A lysine set between two methionines stands out at this site on the gamma subunit of glutaconyl-CoA decarboxylase from Clostridia. It is the residue that carries biotin in this protein family.

The target sequence: MSVAVNAPMAGKLISVDVKVGDAVKKGDPVATVEAMKMLIKVFAPSDGTVASIDAEPNTNVDPAKAIITLG

The starting binder, an antibody Fv: VH: QVQLKQSGPGLVQPSQSLSITCTVSGFSLTDRVIHWVRQSPGKGLEWLGVINLDGETYYNTPFTSRLSINKDNSKSQVFFKMNSLQSNDTAIYYCARSGEPGGTEFDYWGQGTLVTVSA VL: DILLTQSPVILSVSPGERVSFSCRASQSVQIYLHWYQQRTNGSPRLLIKYADQLQSGIPSRFSGSGSGTDFTLSINSVESEDIADYYCQQIGPDAITFGAGTKLELK

Folding the sequences together gives this model.
Amino acid sequence: MSVAVNAPMAGKLISVDVKVGDAVKKGDPVATVEAMKMLIKVFAPSDGTVASIDAEPNTNVDPAKAIITLG
Amino acid sequence: QVQLKQSGPGLVQPSQSLSITCTVSGFSLTDRVIHWVRQSPGKGLEWLGVINLDGETYYNTPFTSRLSINKDNSKSQVFFKMNSLQSNDTAIYYCARSGEPGGTEFDYWGQGTLVTVSA
Amino acid sequence: DILLTQSPVILSVSPGERVSFSCRASQSVQIYLHWYQQRTNGSPRLLIKYADQLQSGIPSRFSGSGSGTDFTLSINSVESEDIADYYCQQIGPDAITFGAGTKLELK
């Protein structure tokens, strides 16, 4: 069962701070988004393994678009 | 010991400007962002905006034309100004600190400044 | 816009009872939901961040749960100092918003 990791709000993806194959725990920071003129951390919503990175740095993201898929 | 202490007027005439100073201690304004929130009987808690580490601001859409937030990092002070107040701007105004540099959870709040806009 | 609906409006309880506060979001907010307590004449006080993380200094009788659209704040044994208003907060696409609150009172 896959779990999408989405941005908390609309913004620009600055970095993806994990790689495919990494194990993550719920609450780990996994990406950074610029919104409200701030660097906002994106957190894993559950334990899992990074299955794919679905967005590129320096692109627009929003809560409807996955940045990372966990498996 | 983290503290946010607020000043500013209690009674404001219609169409006048509101100014509140939030003086912080126990942390540096270069390490945390400061948000502003107000609370009124009619609209409850309303987020007004934020001043970021570098001094850039982001205001909630209804307030963009009349809100101005500035800070002086060396004095540990954040300055809130809102223009053209009307009676429905009567509220308690708070400054609040983020728990992380870019966080949106408000872990410490000022004591609040009651602002009454006279009829 | 994301609306937060808190229910019930008022909770009336006796000391020692378990209580739960509900916050429902009109769209998923994932885990980006925080809970605050506000006592009479006080400023809001952060209790729970990111749905279920207890803030430092908050008594362990408080807990949070949920993700997506349905969130719960619980007090497993209410004490008299817990009499207050309780608010949820989320970060939306454009702005930070709060629920209208639930008042906890003694029977």

Binder residues carry H: for the heavy chain or L: for the light, numbered sequentially along each chain, and target residues have no prefix. All structures and effects described here are a model's predictions, plausible but untested by experiment. Each variant makes one swap in the reference, the best design up to that point.

Problem: H:Pro101, in CDR-H3, has no steady contact with the target. Is the H:Pro101 to Ala variant predicted to bind more strongly?

Solution: No, it appears comparable, and the reference stays. Alanine makes no steady contact either. Neighbouring H:Gly102 gains a backbone hydrogen bond with Lys41 while H:Asn52 loses its packing against Met38, changes that may offset each other.

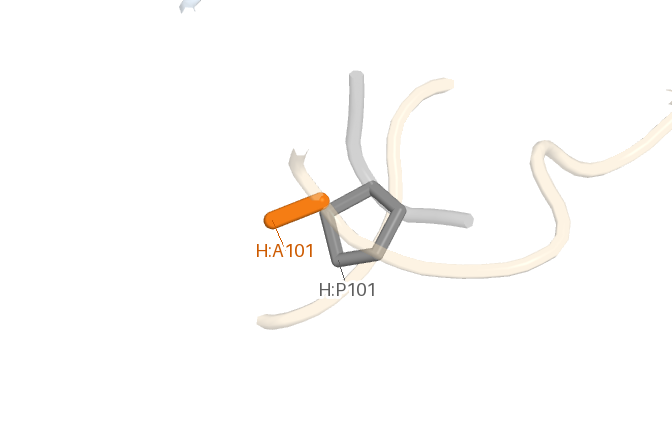
H:Pro101 to Ala, with the old side chain gray and the new one orange; target residues, blue in these close-ups, are too distant to appear here. These views use one predicted model apiece and draw its polar contacts as dashes; only those that persist from model to model count as bonds in the text.

Problem: H:Glu56, in CDR-H2, lies against Lys37 and forms a salt bridge with it. What is the expected affinity change for H:Glu56 to Asp?

Solution: None to speak of, so glutamate stays. The shorter aspartate still rests against Lys37 but loses the salt bridge, suggesting that this pairing contributes little.

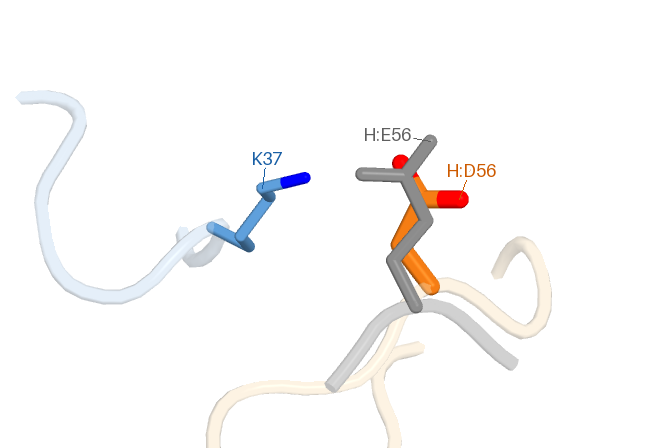
H:Glu56 to Asp, shown with Lys37.

Problem: L:Ile31, in CDR-L1, rests against Pro45. What would you expect from L:Ile31 to Arg?

Solution: Expect roughly unchanged binding, and the same reference. Arginine leaves Pro45 for Lys26, bringing like charges together. Elsewhere H:Asn52 loses Met38, but H:Gly102 bonds to the Lys41 backbone, H:Thr104 meets Ile40 and L:Pro93 meets Met9, perhaps compensating for the repulsion.

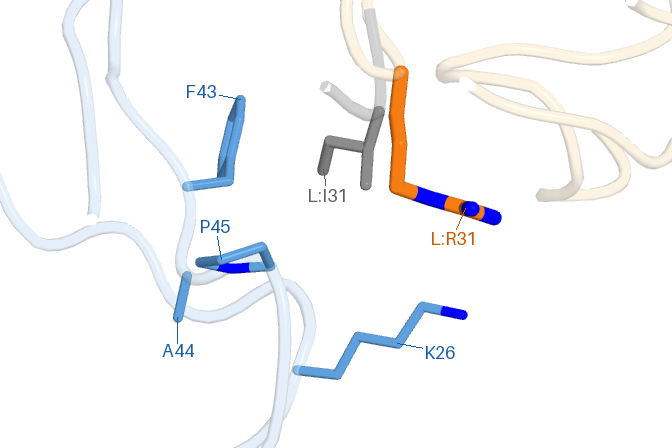
L:Ile31 to Arg, shown with Lys26, Phe43, Ala44 and Pro45.

Problem: L:Pro93, in CDR-L3, only grazes Met9 and Ala10. Is the L:Pro93 to Glu variant predicted to bind more strongly?

Solution: Yes, it appears to, and it becomes the reference. Glutamate merely brushes Pro8 and Met9, and H:Asn52 loses its packing against Met38, so the contacts do not explain the gain. Removing proline's rigid ring may let the loop settle differently.

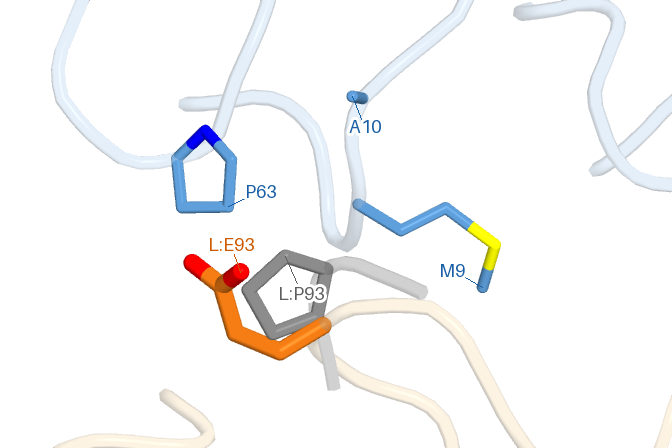
L:Pro93 to Glu, shown with Met9, Ala10 and Pro63.

Problem: H:Tyr58, in CDR-H2, lies against Met36 and Lys37. What is the expected affinity change for H:Tyr58 to Ile?

Solution: A large decrease, so tyrosine stays. The model cannot place this variant on the target with confidence. Isoleucine is hydrophobic, but probably lacks the reach and flat face needed to cover these two long side chains.

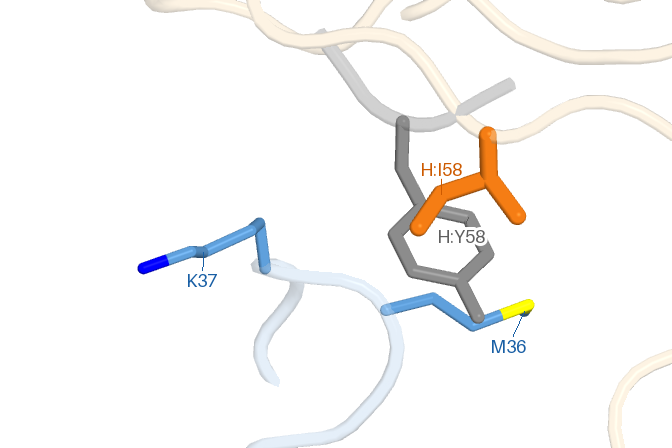
H:Tyr58 to Ile, shown with Met36 and Lys37.

Problem: With the same ring against Met36 and Lys37, what would you expect from H:Tyr58 to Ser?

Solution: Expect much weaker binding, likely, and the swap is dropped. No reliable complex emerges. Serine retains a hydroxyl, but on so short a side chain it presumably cannot replace the ring's surface.

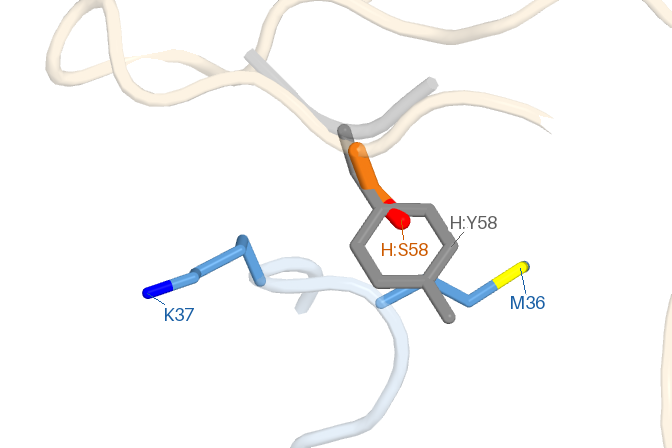
H:Tyr58 to Ser, shown with Met36 and Lys37.

Problem: L:Asp52, in CDR-L2, forms a salt bridge with Lys26. Is the L:Asp52 to Ser variant predicted to bind more strongly?

Solution: No, it appears to bind more weakly, so aspartate stays. Neutral serine hardly reaches Lys26. H:Asn52 gains packing against Met38 and a hydrogen bond to the Met36 backbone, but these apparently fail to repay the lost charge pair.

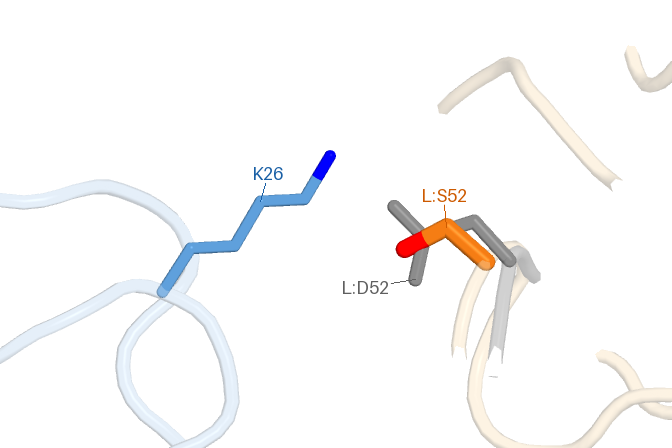
L:Asp52 to Ser, shown with Lys26.

Problem: H:Val50, in CDR-H2, sits against Met38. What is the expected affinity change for H:Val50 to Trp?

Solution: A large decrease, and valine is kept. The binding arrangement becomes uncertain. Tryptophan often pairs well with methionine, but here its bulk probably fills the space that Met38 needs.

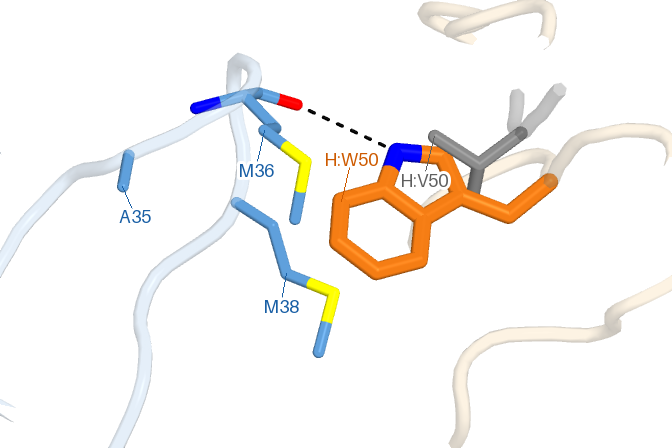
H:Val50 to Trp, shown with Ala35, Met36 and Met38.

Problem: L:Gly92, in CDR-L3, lightly touches Pro8 and Met9. What would you expect from L:Gly92 to Arg?

Solution: Expect weaker binding, probably, so glycine stays. Arginine reaches Pro63, and H:Asn52 regains Met38. These additions do not explain the decline; the loop may depend on glycine's small size or backbone freedom.

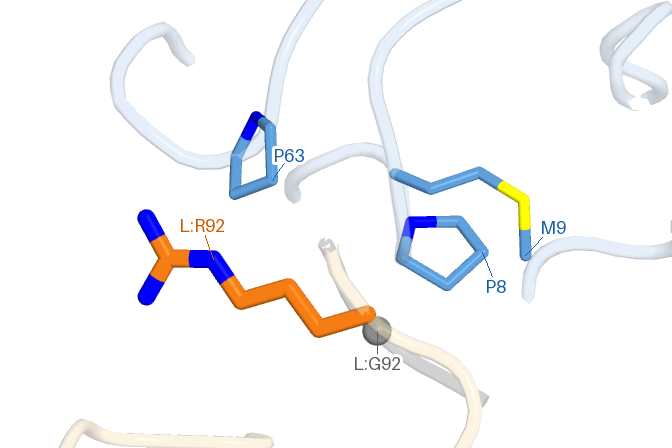
L:Gly92 to Arg, shown with Pro8, Met9 and Pro63.

Problem: H:Tyr58 still covers Met36 and Lys37 in the reference. Is the H:Tyr58 to Asn variant predicted to bind more strongly?

Solution: No, it appears far weaker and is set aside, with no dependable placement on the target. A planar amide, a small hydroxyl and a branched hydrocarbon all fall short here, which points to the large aromatic ring as the useful feature.

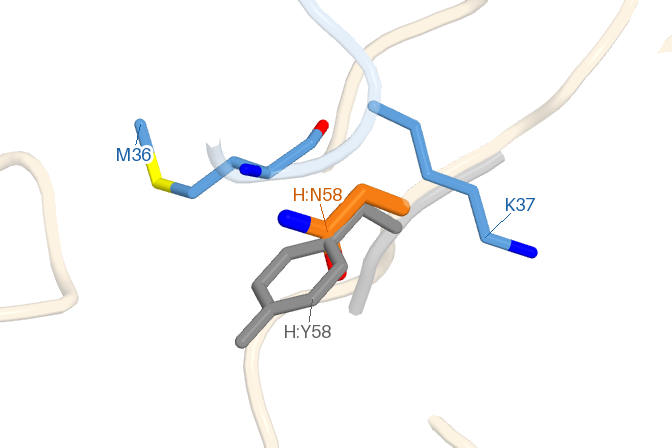
H:Tyr58 to Asn, shown with Met36 and Lys37.

Problem: L:Ile31 offers a nonpolar surface to Pro45. What is the expected affinity change for L:Ile31 to Gln?

Solution: A large decrease, so isoleucine stays. Yet glutamine keeps the Pro45 contact and adds a hydrogen bond to the Phe43 backbone, while H:Asn52 regains Met38. The contacts leave the loss unexplained, and since arginine was tolerated in the starting design, polarity alone is an unlikely cause.

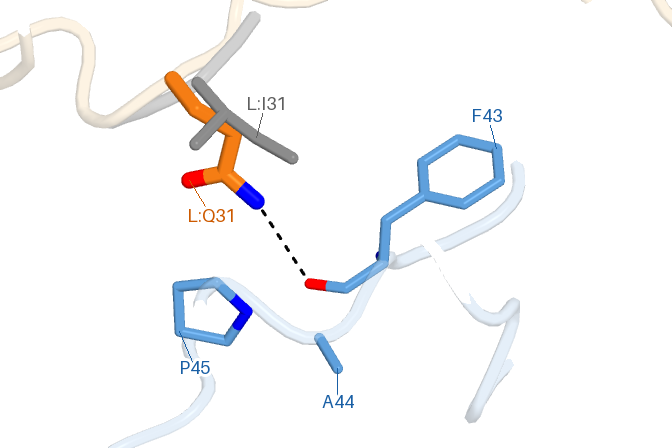
L:Ile31 to Gln, shown with Phe43, Ala44 and Pro45.

Problem: L:Asp94, in CDR-L3, makes only glancing contact with Met36. What would you expect from L:Asp94 to Glu?

Solution: Expect much stronger binding, probably. This variant becomes the reference and carries L:Glu93 with it. Glutamate has the same charge, one more methylene and equally faint contact with Met36, so direct contacts do not account for the gain. An effect on loop shape is possible.

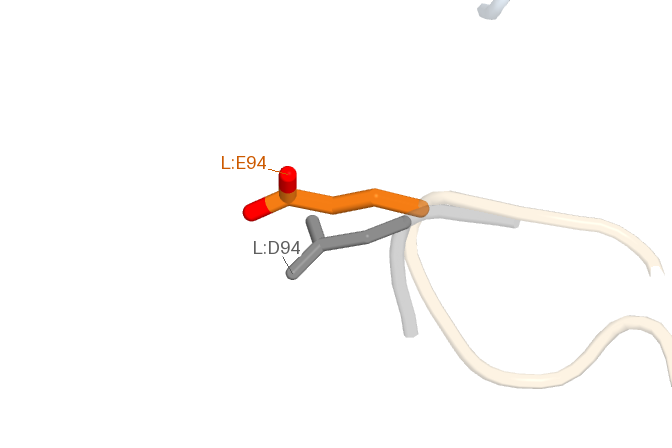
L:Asp94 to Glu, with no target residue near enough to be drawn.

Problem: H:Gly102, in CDR-H3, skims Met38, Leu39 and Ile40. Is the H:Gly102 to Lys variant predicted to bind more strongly?

Solution: No, it appears far weaker, and glycine is kept. The model finds no convincing way to seat the binder. A long, charged side chain may keep the loop from approaching this hydrophobic stretch of strand.

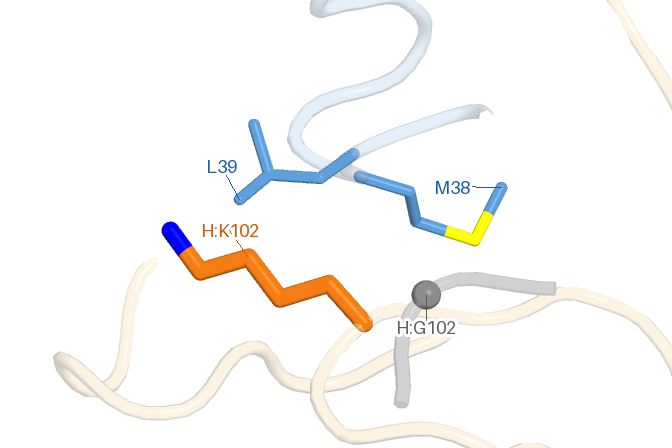
H:Gly102 to Lys, shown with Met38 and Leu39.

Problem: L:Tyr50, in CDR-L2, rests against Phe43. What is the expected affinity change for L:Tyr50 to Lys?

Solution: A large decrease, so tyrosine stays. Lysine still touches Phe43, H:Asn52 regains Met38, and H:Gly102 forms a backbone hydrogen bond with Lys41. A flexible, charged chain is probably a poor substitute for contact between two rings.

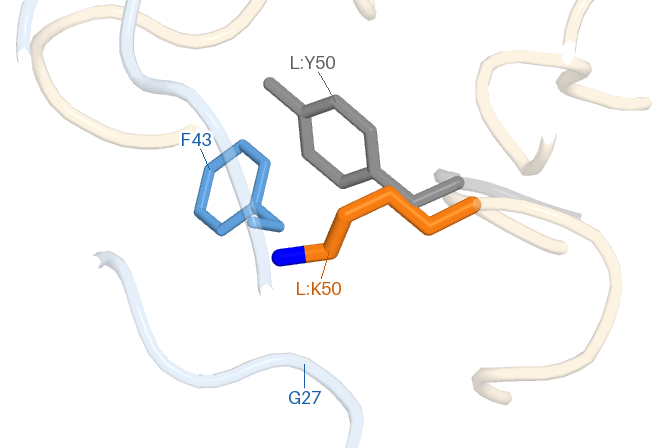
L:Tyr50 to Lys, shown with Gly27 and Phe43.

Problem: L:Ile91, in CDR-L3, just brushes Pro8 and Met9. What would you expect from L:Ile91 to Val?

Solution: Expect weaker binding, likely, and the reference stands. Valine makes firmer contact with Met9, which does not explain the loss. Isoleucine's extra carbon may help support the binder's own loops.

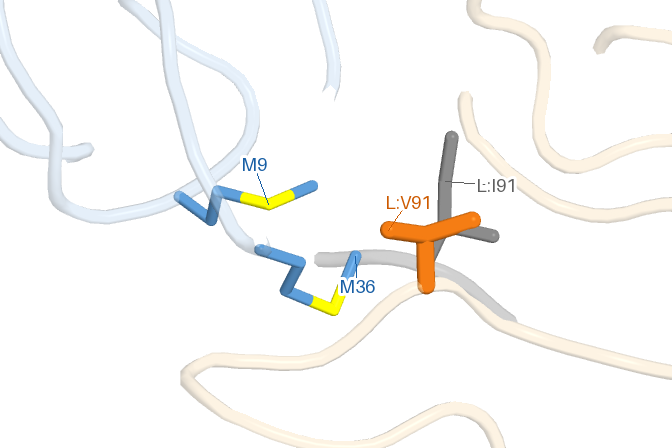
L:Ile91 to Val, shown with Met9 and Met36.

Problem: H:Asn52, in CDR-H2, hydrogen-bonds to the Lys37 backbone. Is the H:Asn52 to Tyr variant predicted to bind more strongly?

Solution: No, it appears far weaker, so asparagine stays. No trustworthy complex is found. Tyrosine probably both forfeits the short amide's hydrogen bond and crowds the target loop.

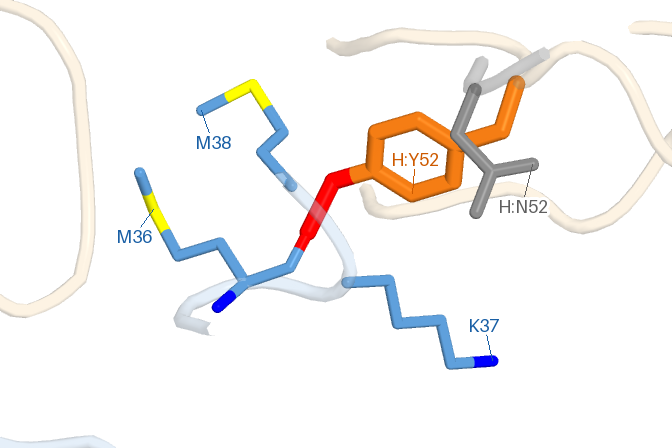
H:Asn52 to Tyr, shown with Met36, Lys37 and Met38.

Problem: L:Gly92 now lies at the fringe of Pro8, Met9 and Pro63. What is the expected affinity change for L:Gly92 to Ile?

Solution: A decrease, and glycine remains. Isoleucine settles against Pro8, but, as with arginine, added contact brings no benefit. Two such different side chains faring worse suggests that the loop needs glycine's compactness or flexibility.

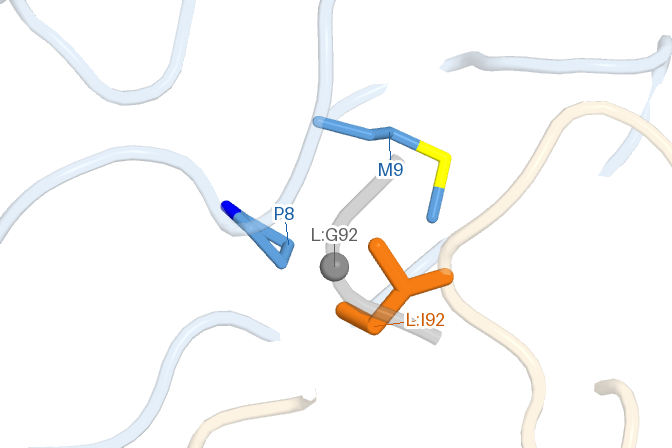
L:Gly92 to Ile, shown with Pro8 and Met9.

The best design overall combines L:Pro93 to Glu with L:Asp94 to Glu. It is predicted to bind far better than the start, with moderate confidence in the modelled interface.

Its sequence: VH: QVQLKQSGPGLVQPSQSLSITCTVSGFSLTDRVIHWVRQSPGKGLEWLGVINLDGETYYNTPFTSRLSINKDNSKSQVFFKMNSLQSNDTAIYYCARSGEPGGTEFDYWGQGTLVTVSA VL: DILLTQSPVILSVSPGERVSFSCRASQSVQIYLHWYQQRTNGSPRLLIKYADQLQSGIPSRFSGSGSGTDFTLSINSVESEDIADYYCQQIGEEAITFGAGTKLELK

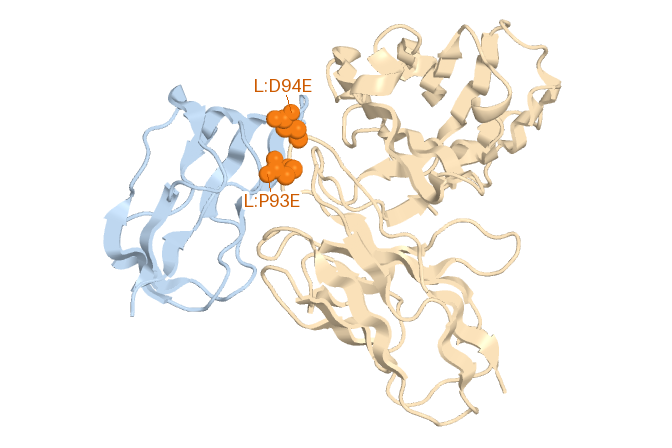
The whole final complex, with the target pale blue, the binder pale orange and the side chains that differ from the start as orange spheres.

The predictions favor a heavy chain that closely surrounds Met36, Lys37 and Met38, with an aromatic ring at H:58, a compact hydrophobic residue at H:50, a short hydrogen-bonding amide at H:52 and glycine at H:102. H:Val33, H:His35 and H:Thr104 also contact Met38, while H:Trp47 and L:Ile96 meet Met36, though none of these was varied. Acidic residues face the lysines: L:Asp52 appears to matter at Lys26, H:56 accepts either acid at Lys37, and H:Glu100 makes an untested salt bridge with Lys41.

On the light chain, the predictions favor an aromatic residue at L:50, which shares Phe43 with the unvaried L:Tyr32. In CDR-L3 they prefer isoleucine at L:91, glycine at L:92 and glutamate at L:93 and L:94, although these positions have little direct contact. They argue against losing the rings at H:58 or L:50, neutralizing L:52, placing glutamine at L:31, and adding bulk at H:50, H:52, H:102 or L:92.